The binder covers a largely helical surface of its target, a cAMP-binding domain from Bacteroidota that belongs to either a CRP protein or a regulatory subunit of a cAMP-dependent protein kinase. Aromatic and aliphatic side chains lie among charged ones on this surface, and a few strand and loop residues complete it.

The target sequence is: MQKDLLHHIGKFIPLNEAEQQLLVDRIRYEKIPKKGFLLQAGKVCSGRFFVISGCLRQYVMKENESEQIIQFGLPGWWICDHRSLENGEPSEYYVQATEVSEVAIIDAGVQEELFSKIPLLERYFRLIFQRAYDASLTRISLEYCISGEERYHQFAKNFPDFVQKIPQYMLASFLGLTPEFISIIRAKKKR

The starting design is a 65-residue minibinder: MSIEELLEQLMKEDPKVKELYEKIEEAIEEGDDEKLRKLWKEFAKEAGEFAITVNWYLPYKYNNN

Co-folded model of the target and the binder:
């Protein structure tokens, strides 16, 4: 649990023993039940969430009251509304566990101490954000090149446990498809 | 710019990601679907959200070359 997060950080920045111990001492760990929330729209994002096990989703509510999935958080991933966290402003996002999950949390109130005592930790998060930004842009680009049906099949082939666990409407939302379209695709494949 | 350049950069920065990516390519050639599923799970843990992008890209890469 703690080794997973320290390993992840250690890929990007060197940490001495004192810095590692400080991270262990300040990072909070929570078990979140299925459908439990780490962030609800209208609240200020309280911290940065690292997924140790389970799955999180980040979504917005559309004007028609439907959910639009922005991203999932799988083990080894970070989720945060950075604007809300950094500016102390109410978030438009929900962050919810889609199954029983364990998360490591860097609370907003602890963040400044960590950055002061481990200055390279800011570099770590800058590099993580760069990766996430690049991945998001690439995903948008591929949506122009690769059909929704192909994206679903490739995702279902290589991440079957995730696809089977996630309600179809969430998967459809994530892929930019309708649940009806996914039902059609699944009917073709099962033939 | 190009997904290939971003993937090369990621693999240069993260040797574990490179190792897993190469194993994924081998498993594809072998047709070993069970091994492939395990490798994608590990790859997602190491590469983060970029794993989804690479997953969509691989068939596109082979079809365009």
């Amino acid at each position: 649990m703690q080794k997973d997060l320290l390993h992840h950080i250690g890929k990007f920045i060197p940490l001495n023993e004192a810095e590692q111990q400080l991270l262990v001492d300040r990072i909070r760990y929570e078990k979140i039940p299925k459908k439990g929330f780490l962030l609800q729209a209208g609240k200020v994002c309280s911290g940065r969430f690292f997924v140790i096990s389970g799955c999180l989703r980040q979504y917005v509510m559309k004007e028609n009251e439907s959910e639009q999935i922005i991203q999932f958080g799988l083990p080894g991933w970070w989720i945060c509304d950075h604007r809300s966290l950094e500016n102390g402003e109410p978030s438009e996002y929900y962050v919810q566990a889609t199954e029983v999950s364990e998360v490591a949390i860097i609370d907003a109130g602890v963040q400044e101490e960590l950055f002061s005592k481990i200055p390279l930790l800011e570099r770590y998060f800058r590099l993580i954000f760069q990766r996430a930004y690049d991945a998001s842009l690439t995903r948008i680009s591929l949506e122009y090149c690769i059909s929704g049906e192909e994206r679903y099949h490739q995702f279902a082939k290589n991440f079957p446990d995730f696809v089977q666990k996630i309600p179809q409407y969430m998967l459809a939302s994530f892929l930019g498809l309708t649940p009806e379209f996914i039902s059609i695709i699944r009917a073709k494949k099962k033939r | 710019m190009s997904i290939e350049e971003l993937l090369e950069q990621l693999m240069k920065e993260d040797p574990k990601v490179k190792e897993l990516y190469e194993k994924i390519e081998e498993a594809i050639e072998e047709g070993d679907d069970e091994k492939l599923r395990k490798l994608w799970k590990e790859f997602a843990k190491e590469a983060g959200e970029f794993a989804i992008t690479v997953n969509w890209y691989l068939p596109y890469k082979y079809n365009n070359n």

Every structure and effect described here comes from computation, and none has been measured.

At the start, the binder's fourth helix supplies much of the interface. Its I52 rests against target W77, F155 and F174, and its W56 lies against target R139, R151 and L175. The third helix brings W40 to target N158 and F159, while the first runs along the target from R131 to L142. Each step makes a few swaps in the binder and is compared with the current lead, the best design up to that point.

## Step 1: positions 45 and 55

Is K45→R + N55→S likely to harm binding? No, it is predicted to be about neutral, and the starting design remains the current lead.

In the third helix, K45 forms a salt bridge with target D4, whereas arginine only grazes target D4, I52, P75 and G76. In the fourth, N55 touches target Q154 and F159 and has a backbone hydrogen bond to Q154; serine leans on target N158 instead. Binder W56 also picks up target L142, so gains may offset losses.

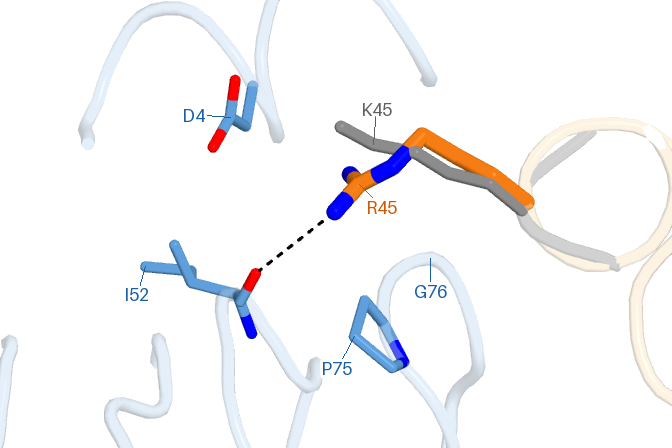
K45→R is shown near target D4, I52, P75 and G76, with the old side chain gray, the new one orange and target residues blue. Only one of the repeated predictions is pictured each time, with dashes for its possible hydrogen bonds; the discussion ignores those that don't recur across predictions.

## Step 2: positions 45 and 63

Should we expect K45→R + N63→K to enhance affinity or reduce it? It is expected to enhance it, and both swaps are carried forward.

R45 gives up the lysine's salt bridge to target D4 and settles against target P75. Near the end of the fourth helix, N63 has no steady partner, while lysine just reaches target E150. Attraction between those opposite charges may help, though the contact is faint and neither swap is tested alone.

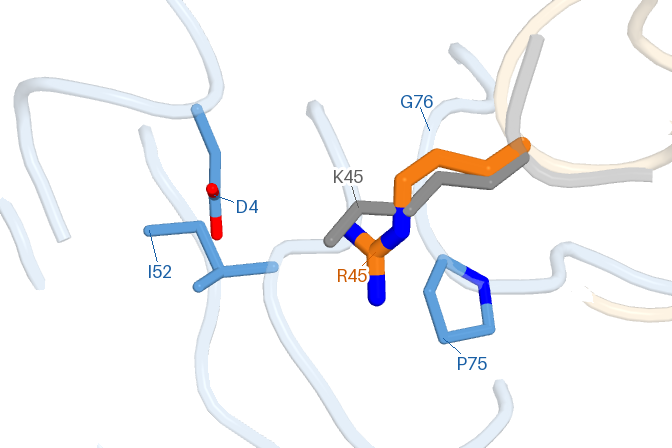
K45→R is shown beside target D4, I52, P75 and G76.

## Step 3: positions 10 and 48

Is L10→F + G48→M better, worse or a tie? It is predicted to be far worse, and the current lead stays.

L10, in the first helix, lies against target R131, and G48, in the loop before the fourth helix, brushes target W77. The variant cannot be placed on the target with confidence, so its contacts are unknown. Both swaps add bulk that may not fit, and the loop may also need glycine's backbone freedom.

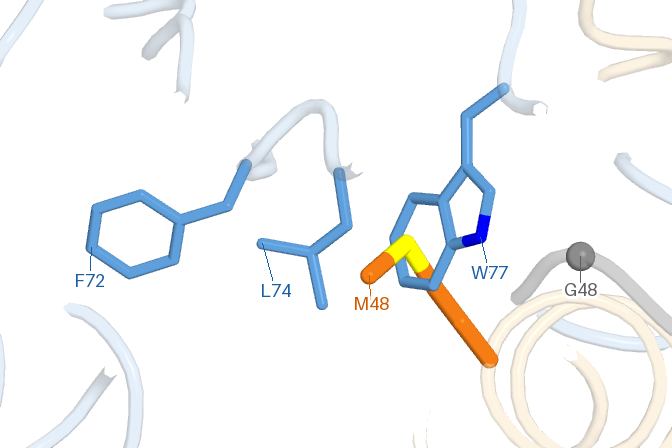
G48→M is laid onto the earlier design's pose, near target F72, L74 and W77.

## Step 4: positions 10 and 40

In which direction does L10→I + W40→N push binding? The prediction is downward, so neither swap is kept.

Isoleucine touches target R131 just as leucine does. In the third helix, asparagine preserves W40's hydrogen bond and contact with target N158 but loses target F159. New contacts appear elsewhere, including a salt bridge from binder D33 to target K157, without making up the difference. Lost aromatic packing is a plausible cause, although the swap at position 10 may contribute.

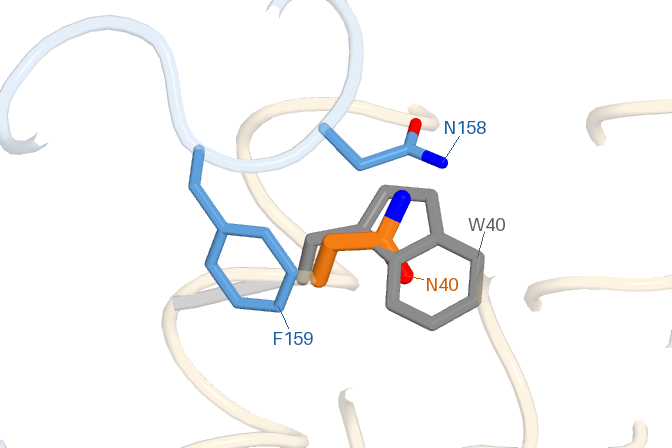
W40→N is shown with target N158 and F159.

## Step 5: positions 40 and 52

In deciding what to keep, should we expect W40→N + I52→M to bind worse than the current lead? Yes, it is predicted to bind far worse, and it is dropped.

No reliable pose emerges. The swaps disturb both W40's contact with target N158 and F159 and I52's seat among target W77, F155 and F174. Since W40→N also appears in the milder loss of step 4, flexible methionine may be a poor substitute for branched isoleucine among these rings.

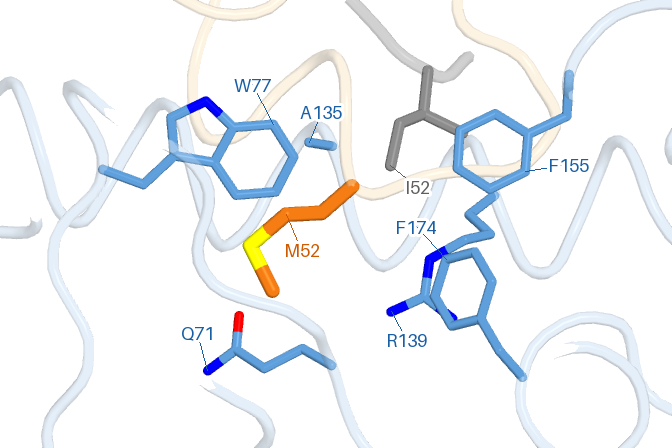
I52→M is overlaid on the earlier pose, with target residues including W77, F155 and F174.

## Step 6: positions 49, 56 and 60

Is E49→F + W56→Y + Y60→M likely to be harmful? Yes, severe harm to binding is predicted, and the current lead is unchanged.

All three swaps fall in the fourth helix. E49 touches target W77, and Y60 covers target C145 and I146. W56 nestles against target R139, R151 and L175 and hydrogen-bonds to the R151 backbone. With so much altered and no trustworthy structure for the variant, the contacts cannot single out a cause.

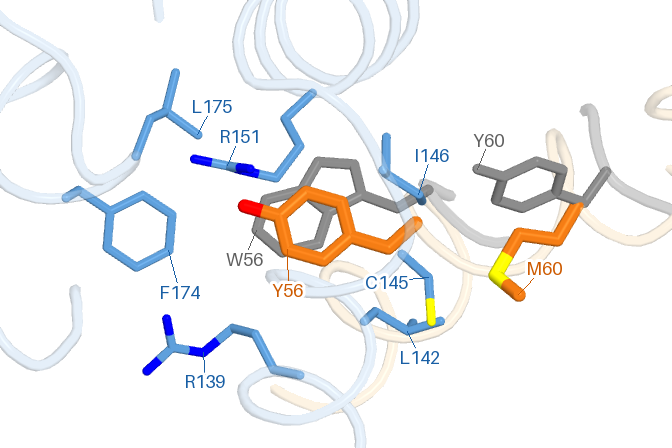
W56→Y + Y60→M is shown among target residues including R139, C145, I146, R151 and L175.

## Step 7: positions 14 and 53

Would D14→S + T53→D raise affinity or lower it? It is expected to lower it sharply, so the pair is set aside.

The binder's loop residue D14 forms salt bridges with target K11 and R131, which neutral serine cannot make. T53, in the fourth helix, sits against target T138, where aspartate would bring a charge that is costly to shield from water. Either change could explain the result, but the variant's pose is too uncertain to check.

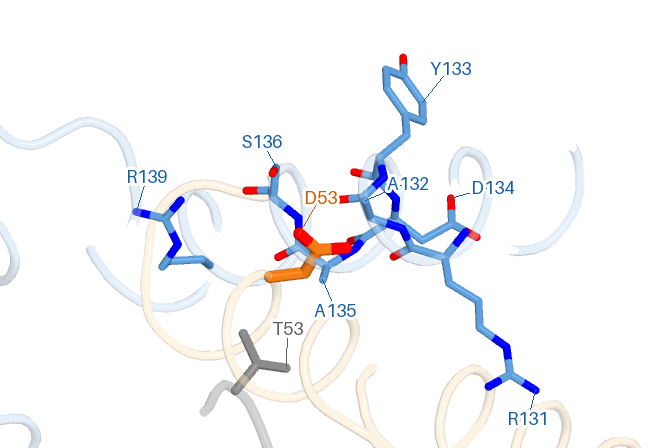
T53→D is laid onto the earlier pose, near target residues including D134, A135, S136 and R139.

## Step 8: positions 40, 56 and 59

Which word suits W40→F + W56→Y + P59→W: better, worse or tied? Worse, by a wide predicted margin, and the current lead holds.

The variant has no dependable placement. Phenylalanine cannot supply W40's side-chain hydrogen bonding near target N158, and tyrosine reshapes the ring facing target R139 and R151. In the fourth helix, bulky tryptophan replaces a compact proline that rests on target Q154. Any of these might be responsible.

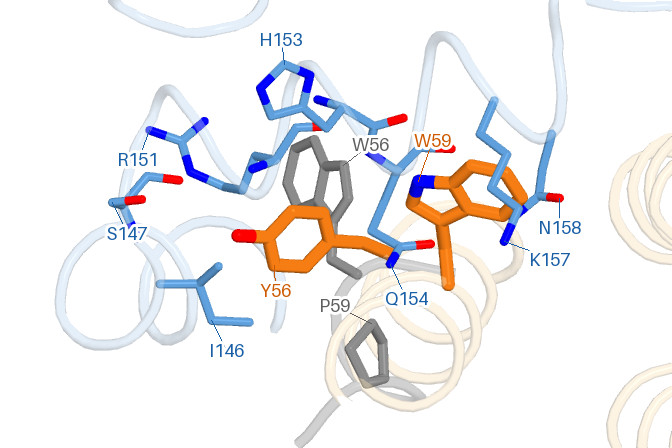
W56→Y + P59→W is overlaid on the earlier pose, with target residues including I146, R151, Q154 and N158.

## Step 9: positions 10 and 56

Which way does L10→D + W56→E move binding? It moves steeply downward in the prediction, and both swaps are discarded.

L10 lies along target R131, and W56 along target R139, R151 and L175. Acids might seem natural partners for arginines, yet no convincing complex forms. Arginine also offers a hydrocarbon stem and a flat face, so these sites may need packing surface more than an opposite charge.

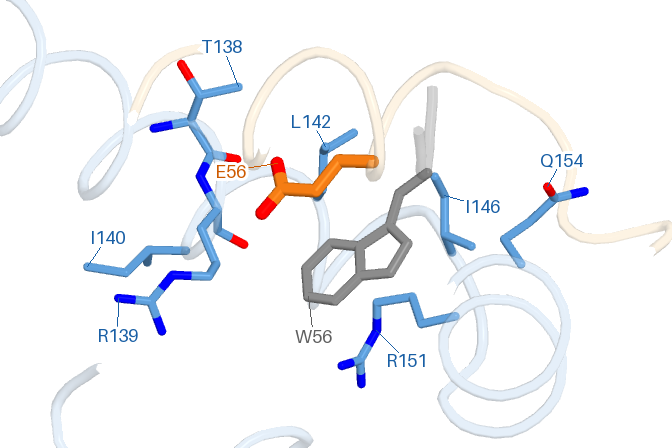
W56→E is laid onto the earlier pose, near target residues including R139, L142, I146 and R151.

## Step 10: positions 9 and 49

Should Q9→K + E49→P bind worse than the current lead? No, it is predicted to bind better, and it takes over as the current lead.

Position 9, in the first helix, has no lasting target contact before or after. At position 49, proline touches target W77, as glutamate does. Proline often suits the start of a helix, and its nonpolar ring is a good partner for tryptophan. That may explain the gain, but the contacts show no new partner, and K9 could help indirectly.

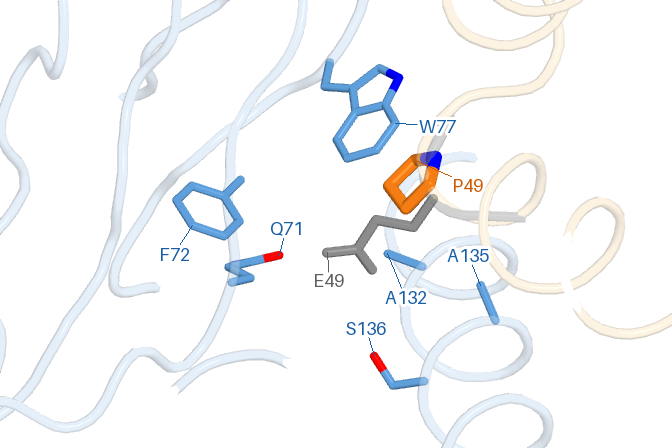
E49→P is shown with target residues including W77, A132 and A135.

## Step 11: positions 53 and 59

Is T53→S + P59→K likely to hurt binding? No, it is predicted to help, and both swaps join the current lead.

T53 rests against target T138 and L142. The smaller serine lets go of L142 but stays against T138, hydrogen-bonding to it and to the target backbone at A135 and R139. K59 keeps proline's contact with target Q154 and extends to target I146 and E150. Binder F50 also gains target T138, and binder W56 gains target I146. Shedding a methyl group may let the helices sit closer, while removing an internal proline may relax the fourth helix.

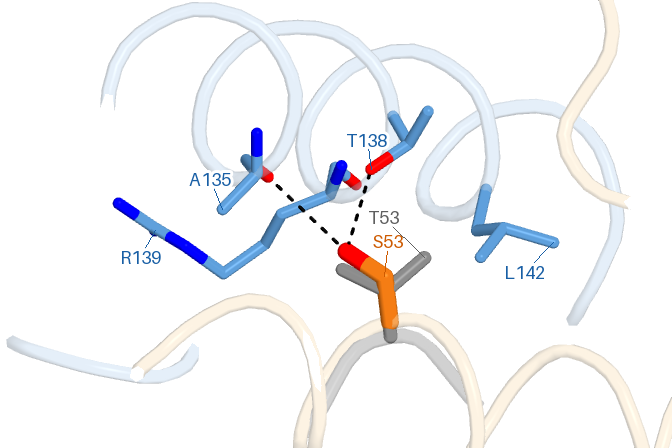
T53→S is shown beside target A135, T138, R139 and L142.

## Step 12: positions 49 and 53

Is P49→E + S53→T expected to strengthen affinity or weaken it? It is expected to weaken it greatly, so P49 and S53 stay.

Both swaps restore starting residues. Glutamate keeps target W77 and forms a salt bridge with target R139, but loses proline's contact with target A135. Threonine touches target T138 and R139 and keeps the hydrogen bond to the A135 backbone, but lacks serine's bonds to T138 and the R139 backbone. Binder F50 loses target T138, while binder G48 gains a backbone hydrogen bond to target W77.

Because K9 and K59 remain in the binder, this step shows that P49 and S53 matter as a pair, without separating them. It also shows that a new salt bridge need not improve a design.

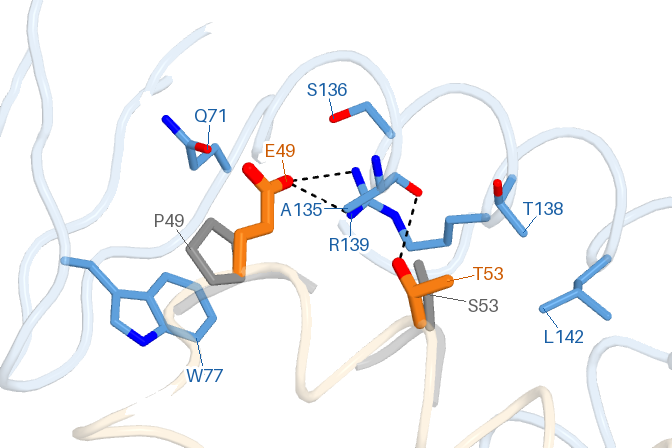
P49→E + S53→T is shown with target residues including W77, A135, T138 and R139.

## Step 13: positions 49 and 53 again

Does P49→V + S53→Y come out better, worse or level? It is predicted to be much worse, and it is not kept.

The variant cannot be positioned reliably. Valine is nonpolar but lacks the ring that proline sets against target W77 and A135. Tyrosine is probably too large for the space where serine meets target T138 and the nearby backbone.

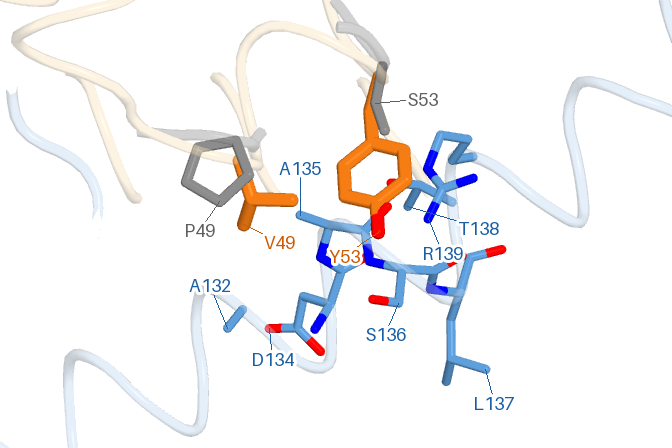
P49→V + S53→Y is overlaid on the earlier pose, near target residues including A135, T138 and R139.

## Step 14: positions 37, 56 and 62

Where does R37→K + W56→Y + Y62→K send binding? The prediction is upward, and all three swaps are carried forward.

In the third helix, K37 keeps arginine's contact with target P160 but loses its salt bridge to target D161. Position 62, in the fourth, has no steady partner either way. Y56 retains target R139, L142, I146 and R151 and adds F155, while giving up Q154, L175 and the hydrogen bond to the R151 backbone. Elsewhere, binder N55 gains hydrogen bonds to target Q154 and N158, binder I52 gains target R139, and binder I3 loses target L142.

The smaller ring may let its neighbours settle more closely, though no swap is isolated. W56→Y also appears in steps 6 and 8, so those losses probably reflect the accompanying swaps or the earlier background.

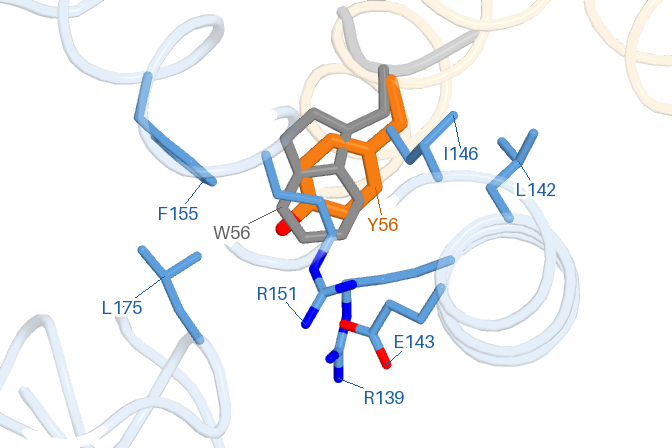
W56→Y is shown among target residues including R139, L142, I146, R151 and F155.

## Step 15: positions 40, 49 and 56

Ought we to expect weaker binding from W40→M + P49→E + Y56→F than from the current lead? Yes, far weaker binding is predicted, and the variant is dropped.

No credible pose is found. Methionine lacks the ring and hydrogen-bond donor that W40 presents to target N158 and F159. Glutamate again replaces proline beside target W77 and A135, and phenylalanine removes Y56's hydroxyl. Earlier steps cast suspicion on the first two swaps, so the hydroxyl's value remains open.

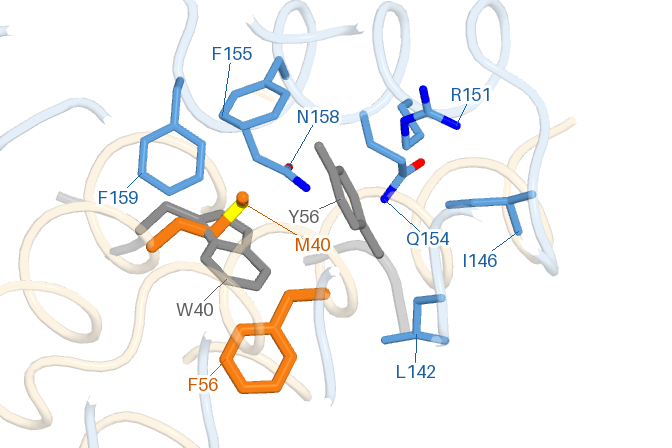
W40→M + Y56→F is laid onto the earlier pose, with target residues including I146, R151, F155, N158 and F159.

## What this target wants

The best design overall comes from step 14 and is predicted to bind far better than the start, with a confidently modelled interface. It carries Q9→K + R37→K + K45→R + E49→P + T53→S + W56→Y + P59→K + Y62→K + N63→K.

Its sequence is: MSIEELLEKLMKEDPKVKELYEKIEEAIEEGDDEKLKKLWKEFAREAGPFAISVNYYLKYKKKNN

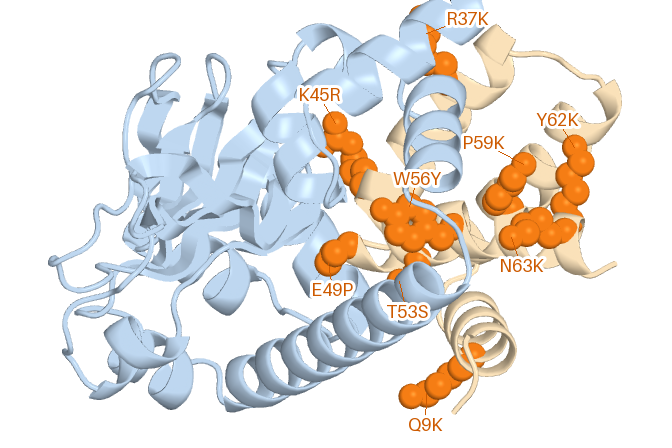
The final complex is shown with the target pale blue, the binder pale orange and side chains that differ from the start as orange spheres.

The predictions favor a closely fitted fourth helix on the binder. It has proline at 49 against target W77 and A135, and a small hydrogen-bonding serine at 53 beside target T138. Branched, nonpolar I52 meets target W77 and F155, while aromatic rings at 56 and 60 cover the patch around target L142 and I146. Binder N55 hydrogen-bonds to target Q154 and N158, and lysines at 59 and 63 reach target E150, the latter through a salt bridge.

Beyond that helix, the favored design keeps W40 against target N158 and F159, and places acidic E13, D14 and E46 opposite the target's basic R131 and K11.

The predictions argue against bulk at binder positions 48 and 53, acids at 10, 49, 53 and 56, and replacing W40 or I52. Since every swap is tried in company, each warning is an inference. The clearest evidence is for keeping P49 and S53 together.